The surface we want to cover belongs to a bacterial BrnT family toxin. It runs from the exposed edge of a beta sheet, across a hydrophobic patch, to a helix rich in leucine, lysine and arginine.

Here is the target: MEIEWDNAKRTTTLEQRGLDFADVALIDWDVALTIEDSRNSYGETRFVTLAPIHNRLCVIAWCYRGDNLRVISLRKANKREQLLYGKS

And here is our starting minibinder, 67 residues long: QLKKKGGFRVMTYEEFFEFVQSMPPEIKEFVREQFKKKGIPISEEEVEKEAERLKKKWFYEVFDYTQ

The binder's second strand pairs with the sheet edge, while its two helices and its tail cover the neighboring surface. Every structure and binding effect here is computed, not measured in a laboratory. Each round mutates the best binder so far, which we call the parent sequence.

Let's talk about K5I and E61D. In the binder's first strand, K5 has no steady partner; in its second helix, E61 lies against target R80 and forms a salt bridge with it. The pair is predicted to help binding, so we keep both. I5 reaches target M1 and W29, while the shorter D61 retains the bridge without the packing. New hydrophobic contact may explain the gain, though we can't separate the mutations.

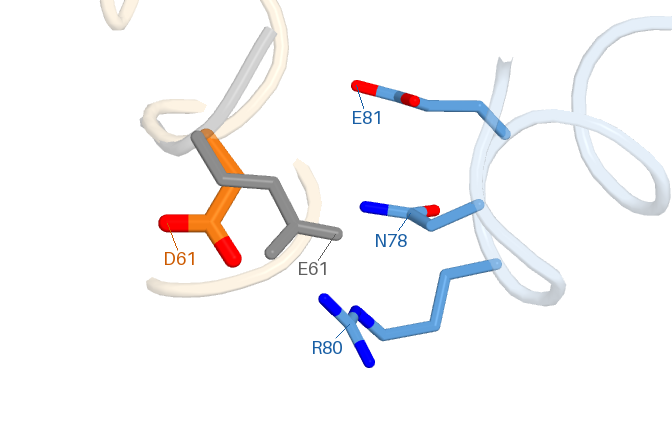
E61D beside target N78, R80 and E81, with the old side chain gray, the new one orange and target residues blue. Each close-up shows one of several predicted models, with close polar atoms joined by dashes; the discussion ignores those that don't recur across predictions.

Round two combines M23Y and D61Q. M23, in the binder's first helix, rests on target L84 and K87, and D61 pairs with target R80. From what the model says, this likely diminishes binding greatly, and the parent sequence stays. Y23 hydrogen-bonds to the K87 backbone but leaves L84, and Q61 offers R80 only a hydrogen bond. Lost hydrophobic contact, lost charge pairing or both could be responsible.

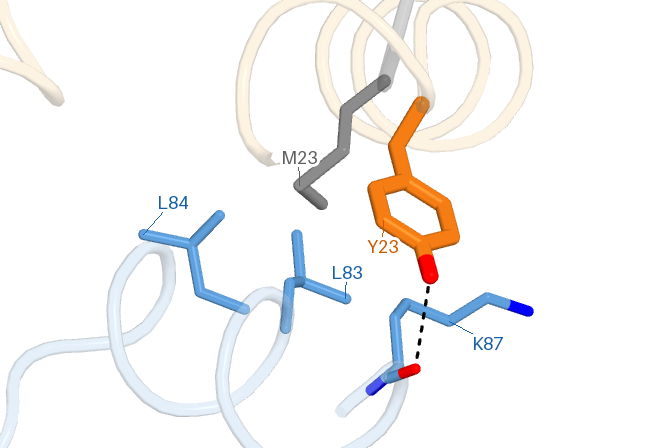
M23Y with target L83, L84 and K87.

Next, W58M replaces a second-helix tryptophan lying across target R80, L83 and L84. The variant probably binds better, by the prediction, and we carry it forward. M58 still touches R80 and L84, while binder M23 gains target L83, and binder K57 and D61 gain target R80 and R75, respectively. Perhaps a slimmer, flexible side chain lets its neighbors settle closer.

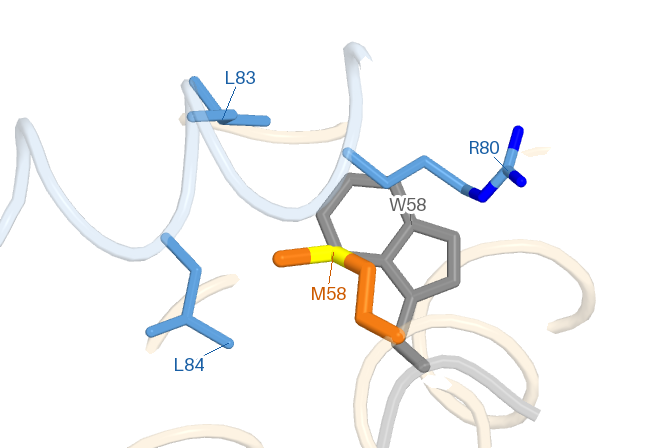
W58M with target R80, L83 and L84.

Round four brings K3Q, at a first-strand position with no steady contact, and E26P, at a first-helix glutamate that leans on target K87 in a salt bridge. Looking at the pair, the predicted verdict is unfavorable, so neither stays. P26 touches K87 but cannot pair with its charge, and binder M23 loses target L84. Proline might also disturb the helix, although this round alone can't assign blame.

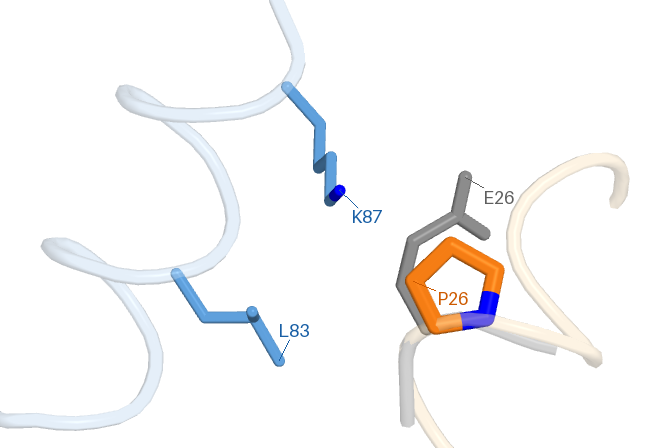
E26P with target L83 and K87.

The F63E variant is built from the parent sequence by replacing a ring at the end of the second helix, nestled among target I35, D37, R39 and V48. It is predicted to be the far weaker binder, and we drop it. The model cannot place it reliably, so we have no new contacts to read. Plausibly, a carboxylate is costly to bury against I35 and V48, especially near the acidic D37.

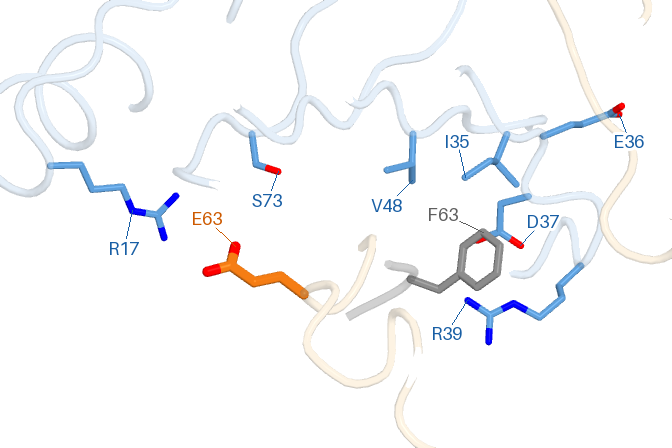
F63E laid onto the earlier design's pose, among target residues including I35, D37, R39 and V48.

Let's take V10Q, T12R, I27R and D61E together. Binder V10, in the second strand, touches target T34, E36 and F47. Loop residue T12 grazes target I35 and E36, and first-helix I27 grazes target L83. D61 bonds with target R75, N78 and R80. Predicted binding hardly changes, and we keep the parent sequence. Q10 retains only T34, neither arginine finds a firm partner, and E61 adds packing against R80 but loses R75. Gains and losses may cancel.

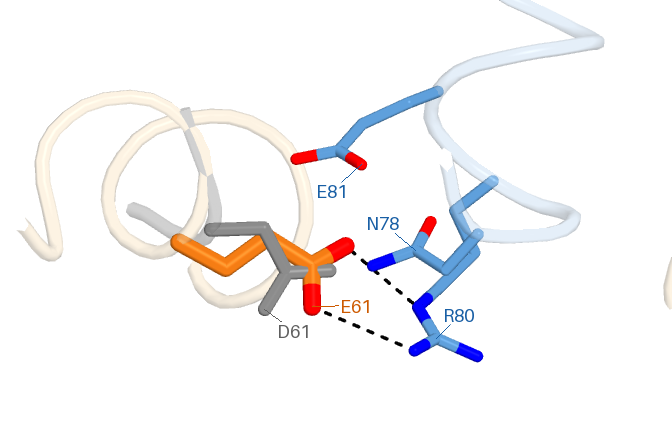
D61E with target N78, R80 and E81.

Round seven combines F8Y, M11I, F30V and D61N. In the second strand, F8 sits against target W29 and W62, and M11 against target L33 and I35. First-helix F30 covers target K79 and L83, while D61 bridges to target R80. The model says binding likely falls sharply, so all four are discarded. I11 preserves the methionine's contacts, including backbone pairing, but Y8 and V30 only skim the target, and N61 loses the salt bridge. Thinner aromatic packing and the missing charge are both reasonable suspects.

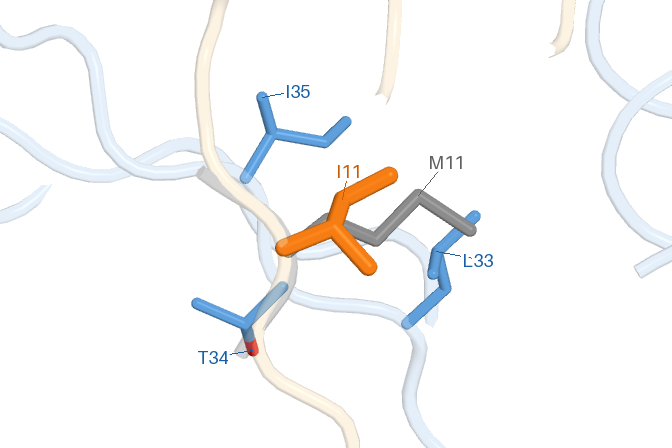
M11I with target L33, T34 and I35.

Now K3Q comes alone, replacing that first-strand lysine with no steady partner. In the model, the variant binds about equally, probably, and it isn't kept. Glutamine finds no partner either. Since the parent sequence is the same as in round four, this points to E26P as the likely source of that loss.

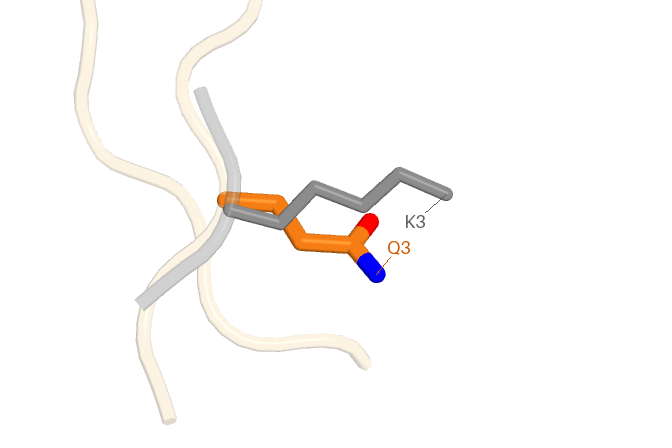
K3Q, with no target residue near enough to draw.

Round nine introduces R9E, L54T, D61E and T66N. Second-strand R9 hydrogen-bonds to the backbone of target A32, and second-helix L54 brushes target R80. D61 engages target R75, N78 and R80, while T66, in the tail, has no steady contact. Looking at this set, the computed verdict is favorable, and all four enter the parent sequence. T54 and E61 both press against R80, with the salt bridge intact; E9 just brushes target T34, and N66 target R17. Binder D64 and Q67 gain hydrogen bonds to target R75 and N78, although binder Y13 and Y65 lose some contacts. A closer fit around R80 may be the benefit, but no single mutation can claim it.

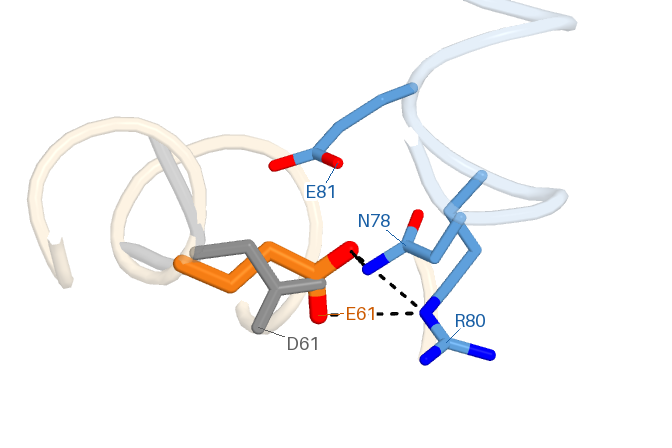
D61E beside target N78, R80 and E81.

From that parent sequence comes a variant with F8L, V20R, E61D and F63K. F8 lies against target W29 and W62, first-helix V20 grazes target L84, E61 holds target R80, and F63 occupies the patch around target I35 and V48. It is modelled as the much weaker binder and is set aside. No dependable bound arrangement emerges. Putting a charge at binder position 63 echoes round five, though the other mutations may contribute.

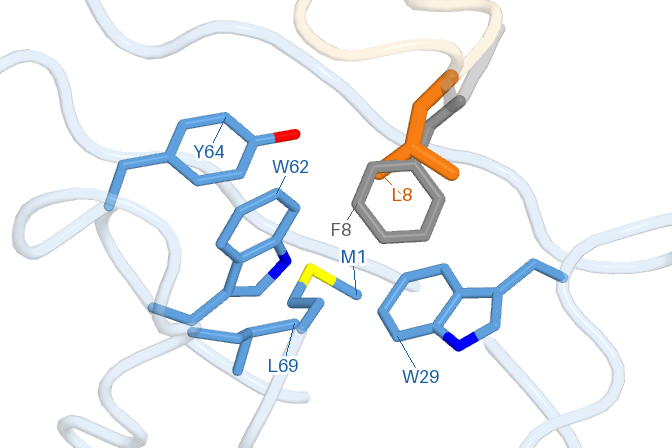
F8L with target M1, W29, W62, Y64 and L69.

Let's talk about Q34E with E61D. First-helix Q34 lightly touches target K79, and E61 both packs against and pairs with target R80. The prediction is essentially unchanged binding, so neither is adopted. E34 forms a salt bridge with K79, while D61 keeps its own bridge and shifts its packing to target E81. An added salt bridge may earn little where water competes for the charges, or the mutations may offset each other.

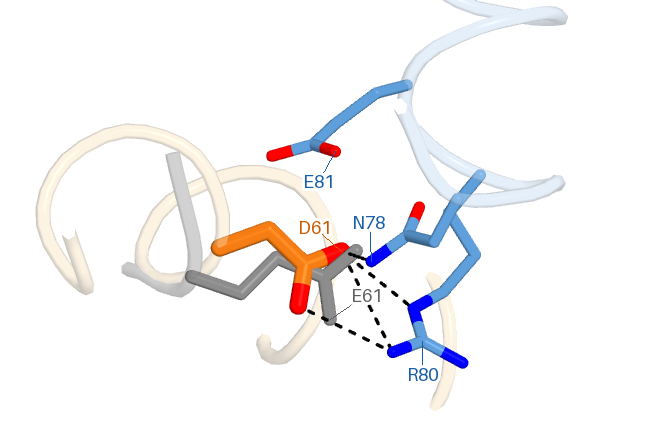
E61D with target N78, R80 and E81.

In round twelve, V62L enlarges a second-helix valine in light contact with target I35, V48, L50, V59, R75 and E81. From what the model says, it likely diminishes binding, and valine stays. Leucine does sit more firmly against V48, L50 and E81, but binder E61 and F63 lose packing with target R80 and R39, and binder D64 loses its bond to target R75. The extra bulk may push its neighbors out of place.

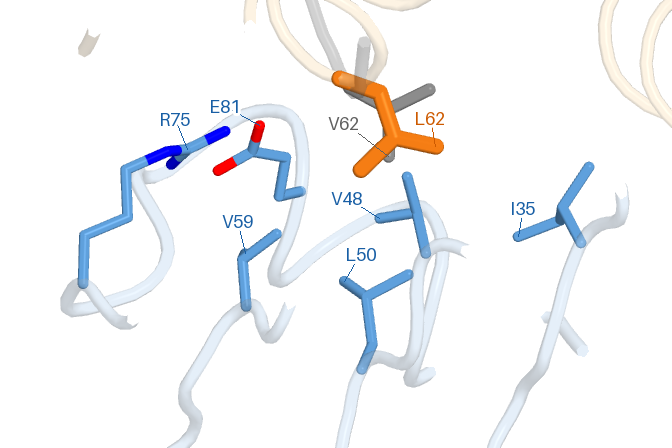
V62L among target I35, V48, L50, V59, R75 and E81.

E18N changes a first-helix glutamate that has no lasting contact with the target. This variant is expected to bind about equally well, and the parent sequence stands. Asparagine makes no steady contact either, which probably explains the indifference.

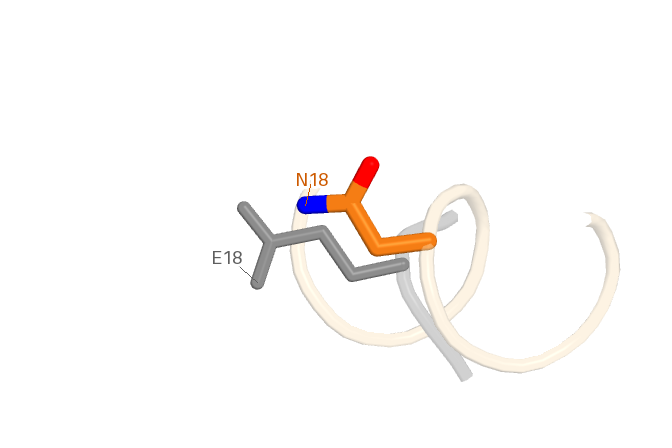
E18N, with no target residue close enough to show.

Nearby in that helix, F16L replaces a ring resting on target I35 and L84. Looking at F16L, the predicted verdict is unfavorable, so we retain phenylalanine. Leucine touches the same residues, while binder E26 loses its salt bridge to target K87. The local contacts don't explain the result, though the larger ring may fill the space better.

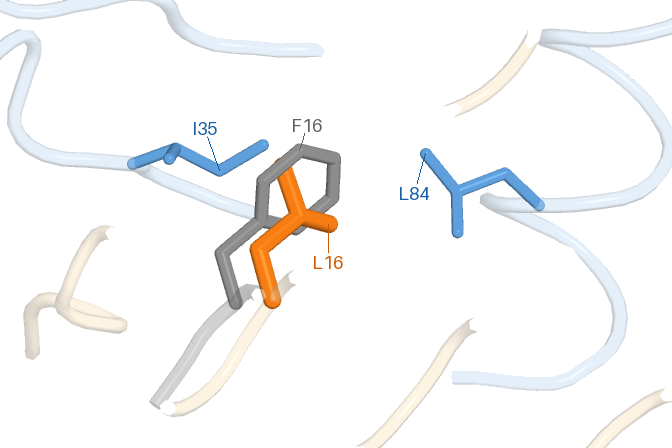
F16L with target I35 and L84.

The D64G variant alters the parent sequence in the tail, where the backbone of D64 hydrogen-bonds to target R75. It is computed to be the weaker binder and isn't carried forward. That bond disappears, binder Q67 lets go of target R75 and N78, and binder M58 loses target L84. Glycine has the backbone atoms to make the same bond, so added flexibility is a plausible cause.

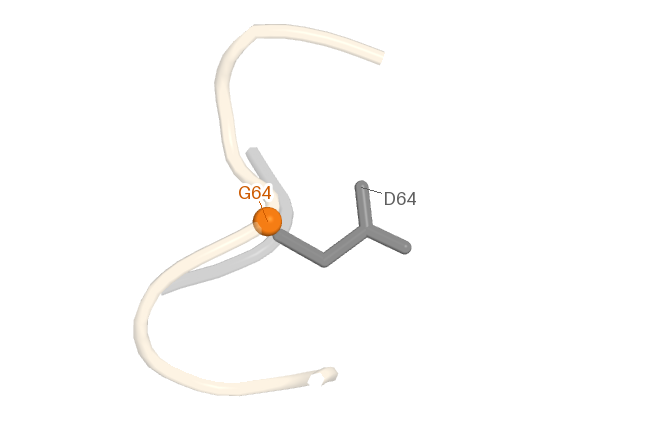
D64G, with no target residue within drawing range.

Let's turn to E61F. This binder glutamate bonds to target R75 through its backbone, hydrogen-bonds to target N78 and lies along target R80 in a salt bridge. The mutation is predicted to hurt binding badly, and glutamate stays. F61 keeps only the backbone bond, and the binder's tail loses its hydrogen bonds to R75 and N78. This site seems to want an acid, consistent with the rounds that included glutamine or asparagine here.

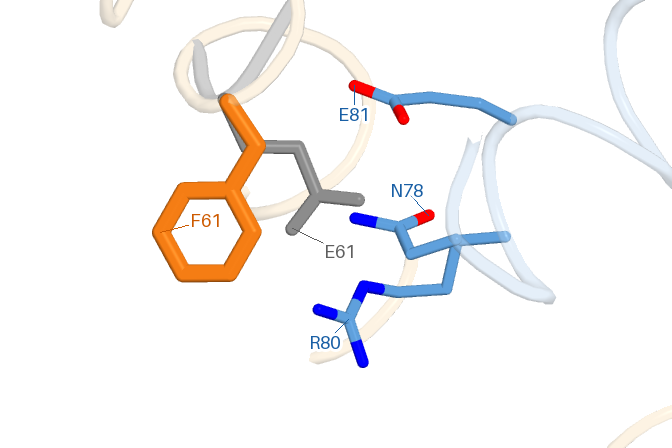
E61F with target N78, R80 and E81.

So the best design is the one from round nine. It carries K5I, R9E, L54T, W58M and T66N, with position 61 back at glutamate. It is predicted to bind far better than the start, and its interface is modelled with confidence.

Here is its sequence: QLKKIGGFEVMTYEEFFEFVQSMPPEIKEFVREQFKKKGIPISEEEVEKEAERTKKKMFYEVFDYNQ

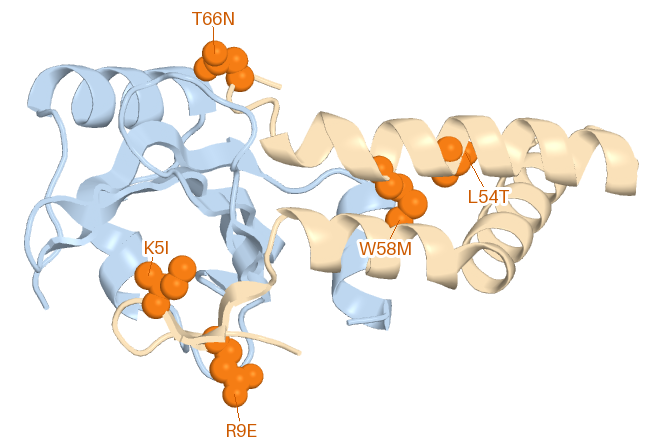
The whole final complex, with the target pale blue, the binder pale orange and side chains that differ from the start as orange spheres.

What does this target want? Along its sheet, the predictions favor a binder with backbone pairing at position 11 and hydrophobic side chains at 5, 8 and 10, though these positions change only in combination with others. The evidence is more direct for phenylalanine at binder positions 63, over target I35 and V48, and 16, between target I35 and L84.

Along the target's helix, the predictions favor methionine over tryptophan at binder position 58, with likely support from binder M23 and F30. They favor a binder acid at 61, either glutamate or aspartate, facing target R80, and probably glutamate at 26, facing target K87. What they discourage in the binder is a charge at 63, an uncharged residue at 61, extra bulk at 62 and glycine at 64.